# Fitting a nanobody to an acyl carrier protein

The surface this nanobody covers on its target, an acyl carrier protein from Bacteria candidate phyla, spans the N-terminal helix, a nearby loop and the C-terminal helix. It mixes nonpolar patches with charged side chains, mostly acidic. The structures and binding effects described here all come from prediction rather than measurement.

Target sequence: MASIEERVRDLVIEQLGVKPEDVTPEASFIDDLGADSLDTVELVMAFEEAFDLEIPDEDAEKMVTVGDAVKYLESRQTS

Starting nanobody: EVQLVESGGGLVQAGGSLRLSCVASGIAIDFDWAAWYRQPPGNERDWVATIILSVLWYADSVKGRFTVSRDNAKNTLYLQMNSLEPEDTATYYCWDHDLDIWGQGTLVTVSS

The two are predicted to dock like this:
């Protein structure tokens, strides 16, 4: 079973069309990975589906970097 | 004043190992989201590894050779570096997300 880091990285690569080496925890979806507002919405939906959870809009707004997403998903998966 | 202080750097032969430490002073923190970076001589600072809660991330260039860990009882973040190569020569910095500060760095020199 893939780790959260691996699954998140794979989704980001797939949804945004970026290189694996560019997907780091501090990489901003918009500023560093080139996502627009539609991309970010679709990415959040992909996270919800892959991790079988719902992400409220206020939590999604706080997901600026790949690391933000990993931290959020890890906290929801292990508790 | 809150500071991060790196230590454990030094001169080591290629193929050798070092363990770096990063201690937060002025405040106790958990290093819930922390990272190691390095700056090779004359180059820009590069990302090395990150720990977020229980999730470990590594740059491809160090994956399998470096291990990040923390010991919250000692308020310390660690970087275990194995199978060192001359390309690993750099000043290594720790960073903490919540504090958003950097240490002064510890120099690692790997000789061939």
């Amino acid at each position: 079973m893939a780790s959260i880091e691996e699954r998140v990285r794979d989704l980001v690569i797939e949804q945004l069309g970026v290189k694996p080496e560019d997907v780091t925890p501090e990489a901003s979806f918009i500023d560093d990975l080139g996502a627009d507002s539609l991309d970010t919405v679709e990415l959040v939906m992909a996270f919800e589906e892959a991790f079988d959870l719902e992400i409220p809009d206020e939590d999604a707004e706080k997901m600026v970097t790949v690391g933000d997403a990993v931290k959020y998903l890890e906290s929801r998966q292990t508790s | 004043e809150v500071q991060l202080v790196e230590s454990g750097g030094g001169l080591v032969q290629a193929g050798g190992s070092l363990r770096l430490s990063c201690v937060a002073s002025g405040i106790a923190i958990d290093f819930d989201w922390a990272a190691w970076y390095r700056q090779p001589p004359g180059n820009e600072r590069d990302w090395v590894a990150t720990i977020i809660l229980s999730v470990l991330w590594y740059a491809d260039s160090v994956k399998g050779r470096f291990t990040v860990s923390r010991d919250n009882a000692k308020n310390t973040l660690y970087l275990q570096m194995n199978s060192l190569e001359p390309e690993d020569t750099a000043t290594y910095y720790c960073w903490d997300h919540d504090l958003d500060i950097w240490g002064q760095g510890t120099l690692v020199t790997v000789s061939s």

Numbering is sequential along each chain, with no antibody scheme. Every change is in the binder, and each mutant is compared with the parent sequence, meaning the best design up to that point.

## CDR2 between the helices

The first mutant is V55K, and computed binding goes down sharply. The binder's V55 sits against target E5, V70 and E74, whereas the lysine mutant has no reliable docked structure. Two nearby glutamates might seem to invite a positive charge, but the site probably needs a compact nonpolar group against V70. Valine stays.

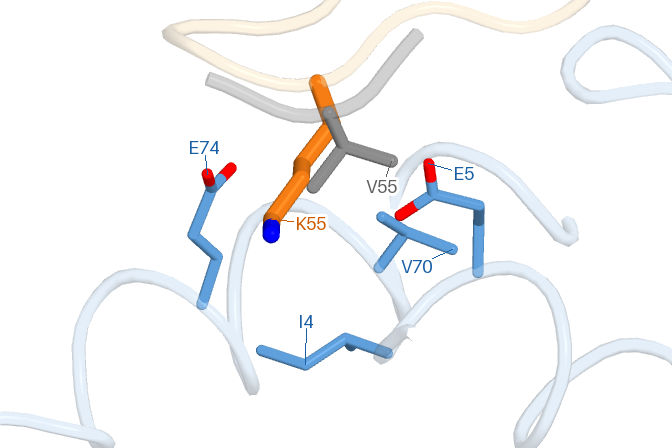
V55K with target I4, E5, V70 and E74, showing the old side chain in gray, the new one in orange and target residues in blue. Throughout, dashed lines are the polar contacts of just the one model drawn; a bond that most other predictions lack is treated as absent in the text.

## CDR3 and neighboring positions

With H97R and L99Y together in CDR3, predicted binding is improved. H97 has no lasting contact, but R97 forms a salt bridge with target D68. Position 99 stays off the target as either residue. Elsewhere, binder W33 gains contact with target P25, and binder Y37 loses its hydrogen bond to target E26. The new charge pair is a plausible cause, although neither change is tested alone. Both enter the parent sequence.

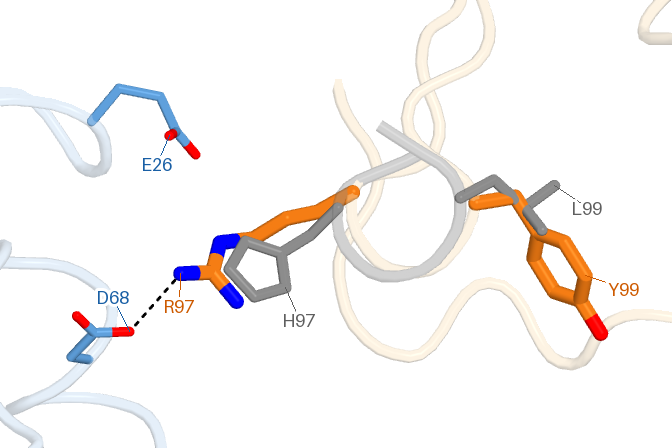
H97R and L99Y, with target E26 and D68.

Next door, D98Q leaves predicted binding essentially unchanged. The aspartate only grazes target K71 and the glutamine makes no persistent contact, so little seems to be at stake in this background. D98 is retained.

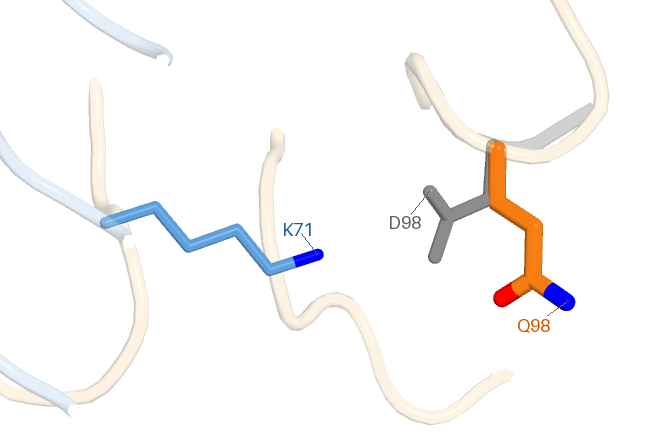
D98Q, with target K71.

For L56R in CDR2, predicted binding is again about the same. Leucine and arginine both just brush target E5, and no salt bridge forms. The parent sequence keeps L56.

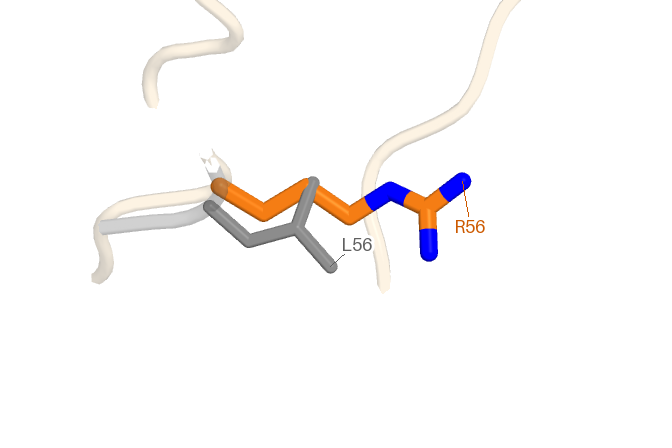
L56R, with no target residue near enough to draw.

The CDR1 change A34V makes computed binding go up. Neither residue holds a contact with the target, so the contacts do not explain the gain. Valine might brace the binder's own fold, but that is a guess. V34 is carried forward.

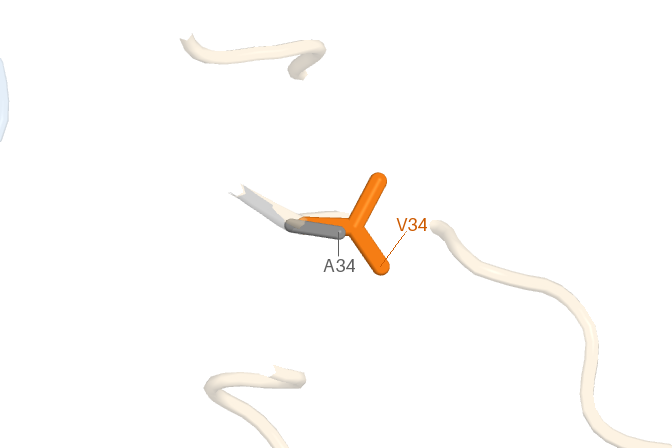
A34V, with no target residue within drawing range.

## CDR2 along the C-terminal helix

With I52N, predicted binding is greatly reduced. The binder's I52 lies over target G67 and K71, and the mutant cannot be placed with confidence. Glycine leaves a helix surface exposed and lysine has a long hydrocarbon stem, so both suit a nonpolar partner. A polar amide probably fits poorly there, and the change is dropped.

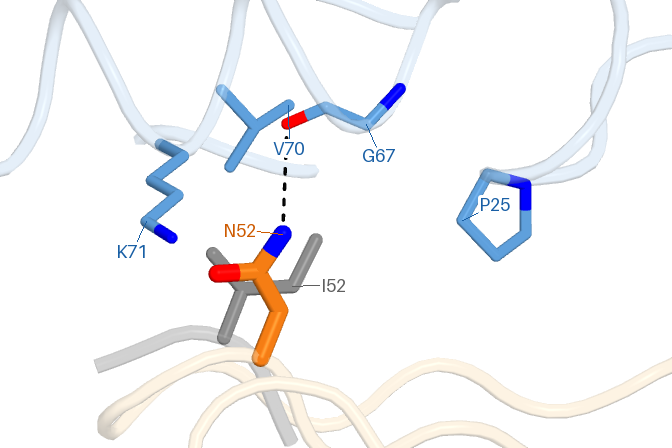
I52N, with target P25, G67, V70 and K71.

Combining I52V with L53F also sends computed binding far down. In the parent sequence, L53 continues the packing of I52 along target K71, E74 and S75, but the mutant has no dependable binding mode. Valine may leave a gap, or phenylalanine may crowd the helix, and this pair cannot separate the two. Neither is kept.

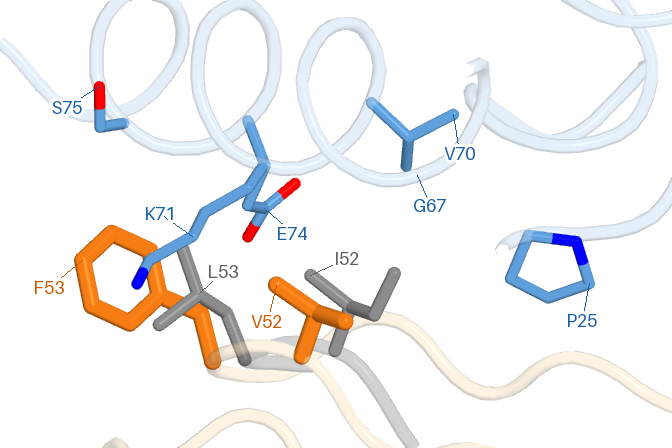
I52V and L53F, with target P25, G67, V70, K71, E74 and S75.

## CDR1 and its partners around the target loop

The next mutant carries A28E, W33Y and S54R, and predicted binding is improved. Binder position 28 is out of contact before and after. At 33, tryptophan by now touches target P25, E26, G67, D68 and K71 and hydrogen-bonds to E26. Tyrosine covers less, but keeps that bond and the packing against E26 and G67.

In CDR2, the hydrogen bond from S54 to target E74 becomes an R54 salt bridge with added packing. Binder D98 also gains a salt bridge with target K71, perhaps because the smaller ring at 33 makes room. Better charge pairing is a reasonable interpretation, but no single change can claim the gain. All three join the parent sequence.

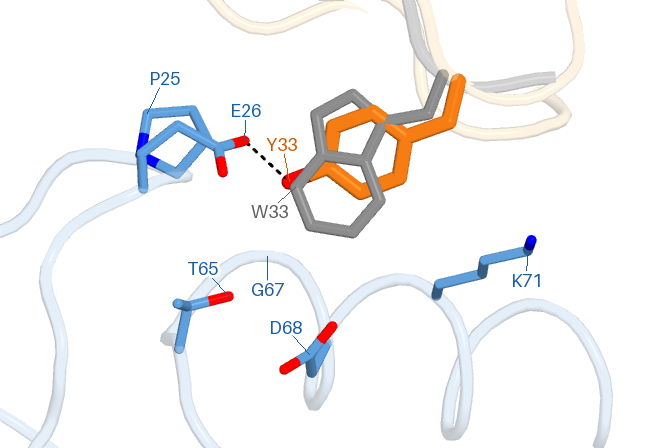
W33Y, with target P25, E26, T65, G67, D68 and K71.

Y33D, W57S and R97P together bring computed binding down steeply, and no credible complex emerges. In the parent sequence, binder W57 spans target E5, T24, P25, V66 and V70, a surface serine is too small to cover. Aspartate at 33 would put a negative charge near target E26, and proline cannot make the salt bridges R97 now forms with E26 and D68. Any of these could be responsible, and the mutant is discarded.

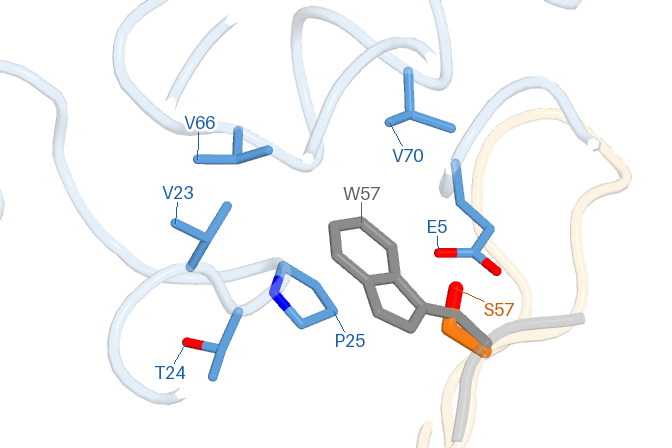
W57S laid onto the earlier design's pose, with target E5, V23, T24, P25, V66 and V70.

On its own, Y33N leaves predicted binding much reduced. The tyrosine's contacts with target E26 and G67 give way to an uncertain docking. Asparagine can hydrogen-bond too, so the reach and flat surface of an aromatic ring probably matter, as both tryptophan and tyrosine provide them. Y33 stays.

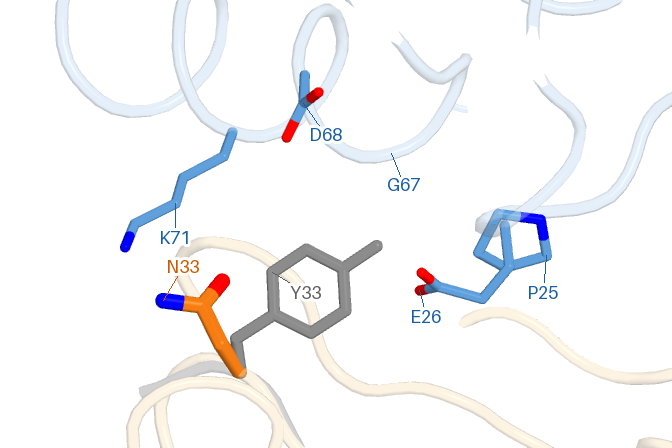
Y33N overlaid on the earlier design's pose, with target P25, E26, G67, D68 and K71.

Predicted binding is practically unchanged by I29L. This CDR1 change swaps similar nonpolar residues, neither of which settles against the target. The parent sequence retains I29.

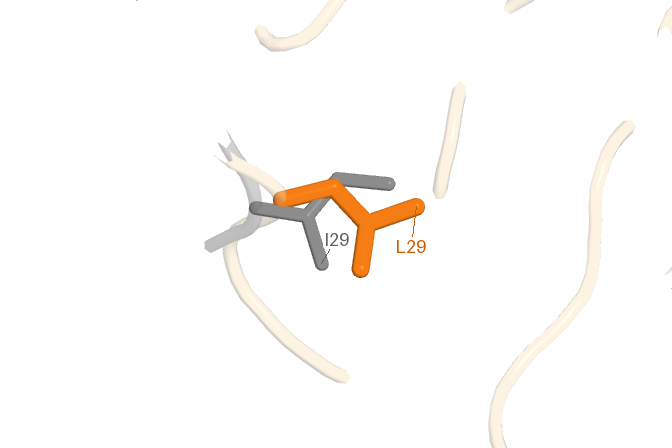
I29L, with no target residue close enough to show.

## The CDR2 tip and the surrounding contact face

When I52V, R54H and L56S are combined, computed binding goes down heavily, with no trustworthy complex. Valine shortens a side chain that now rests on target G67, V70 and K71. Histidine, shorter than arginine and mostly neutral, is a poor substitute in the salt bridge to target E74. L56 only skims target E5, making it the least obvious suspect, though the effects cannot be separated. None is adopted.

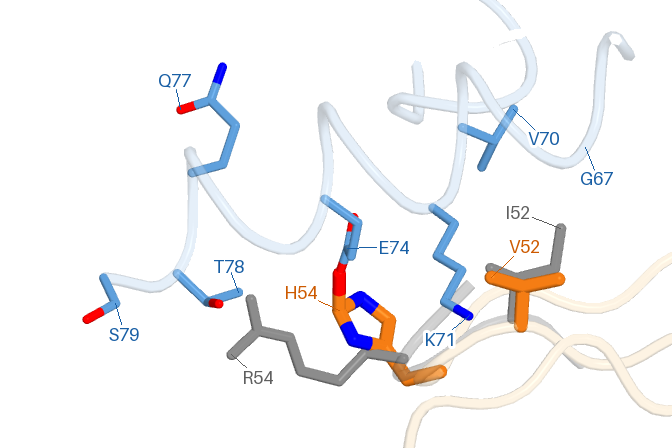
I52V and R54H, with target G67, V70, K71, E74, Q77, T78 and S79.

Predicted binding is strongly reduced for R54N, W57N and D98A, a mutant whose placement is also unresolved. It removes the charges that pair with target E74 and K71, along with the broad ring covering target P25, V66 and V70. The earlier tolerance of D98Q is little help in assigning blame, since it predates the K71 salt bridge. The parent sequence stands.

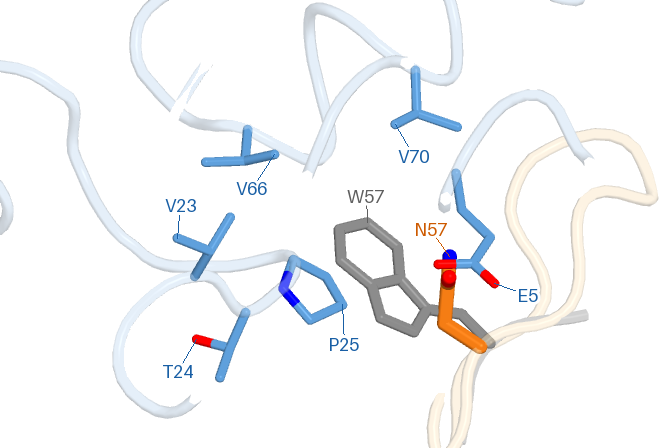
W57N placed on the earlier design's pose, with target E5, V23, T24, P25, V66 and V70.

Y33L, T50W and W95I make computed binding go down a long way, without a convincing docked structure. All three binder positions normally meet the target loop: T50 touches P25, while Y33 and W95 lie against E26. Leucine cannot supply the tyrosine's hydrogen bond, tryptophan may be too bulky at 50, and isoleucine offers less surface at 95. Their separate effects are unknown, and all are left out.

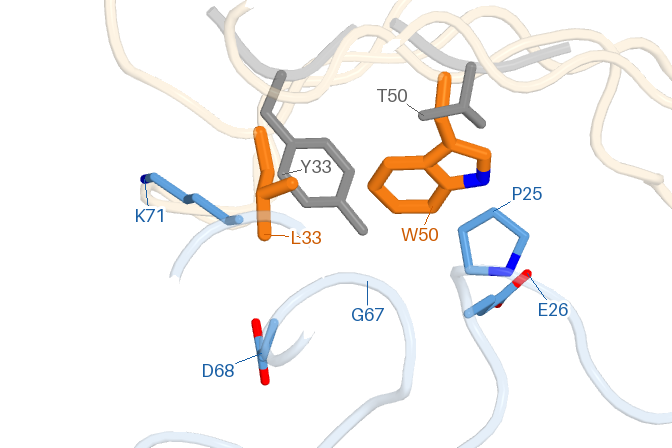
Y33L and T50W, with target P25, E26, G67, D68 and K71.

With R54I, L56P and R97P, predicted binding is severely reduced and no clear binding mode remains. The arginines that pair with target E74, E26 and D68 are gone. The prolines may also distort CDR2 and CDR3, which could matter even at 56, where contact with target E5 is marginal. This mutant is set aside.

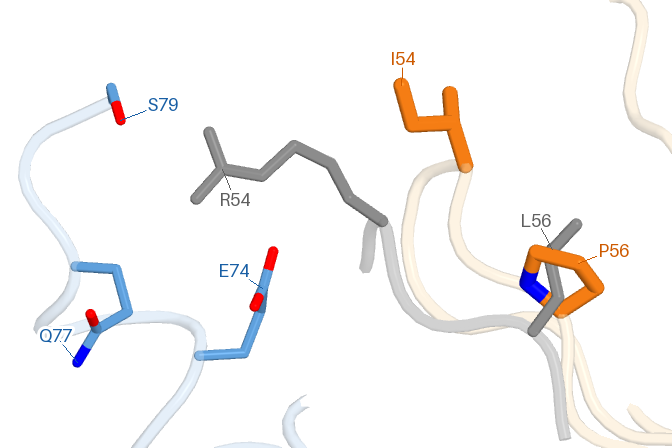
R54I and L56P superimposed on the earlier design's pose, with target E74, Q77 and S79.

The single change R54Y takes computed binding down sharply. Arginine both lies against target E74 and pairs with its charge, while the tyrosine mutant has no well-defined complex. Loss of charge may contribute, but neutral serine served here in earlier designs, so the rigid ring may also fit badly. R54 remains.

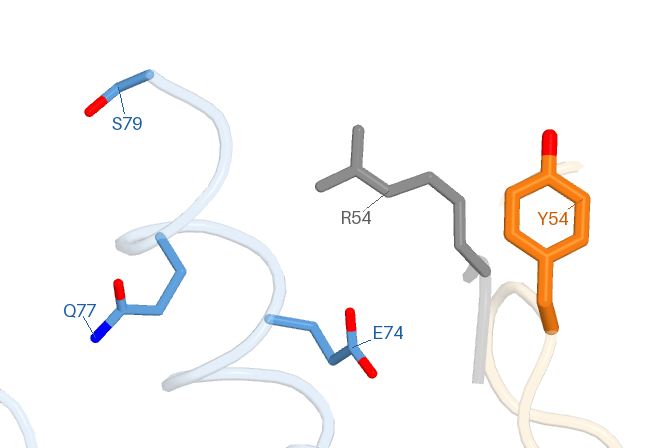
R54Y, with target E74, Q77 and S79.

## The whole interface

The best design carries A28E, W33Y, A34V, S54R, H97R and L99Y. Its predicted binding is greatly improved over the start, and its interface is modelled with confidence.

Final nanobody: EVQLVESGGGLVQAGGSLRLSCVASGIEIDFDYVAWYRQPPGNERDWVATIILRVLWYADSVKGRFTVSRDNAKNTLYLQMNSLEPEDTATYYCWDRDYDIWGQGTLVTVSS

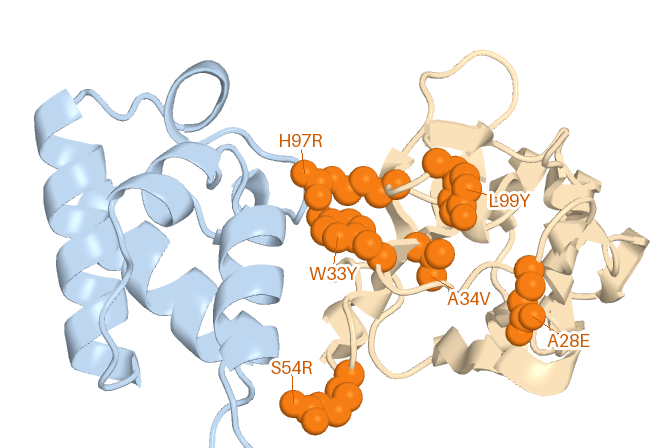
The whole final complex, with the target in pale blue, the binder in pale orange and side chains that differ from the start as orange spheres.

The predictions favor a nonpolar center built from CDR2. Binder I52 covers target G67, V70 and K71, L53 follows the helix to S75, and V55 fits between target I4, E5, V70 and E74. A broad W57 links the helices to the loop, though it is only ever changed in combination. At the target's T24–E26 loop, binder W47, T50 and W95 provide packing, and position 33 favors an aromatic residue that can hydrogen-bond to E26.

Around that center, the predictions favor complementary charges: binder R54 with target E74, R97 with E26 and D68, D98 with K71, and D60 with R9. Valine is preferred to alanine at binder position 34, for reasons the contacts leave open.

The clearest things to avoid in the binder are lysine at 55, asparagine at 52 or 33, and tyrosine at 54. Even on this acidic surface, added positive charge appears useful only where it reaches a carboxylate without displacing nonpolar packing.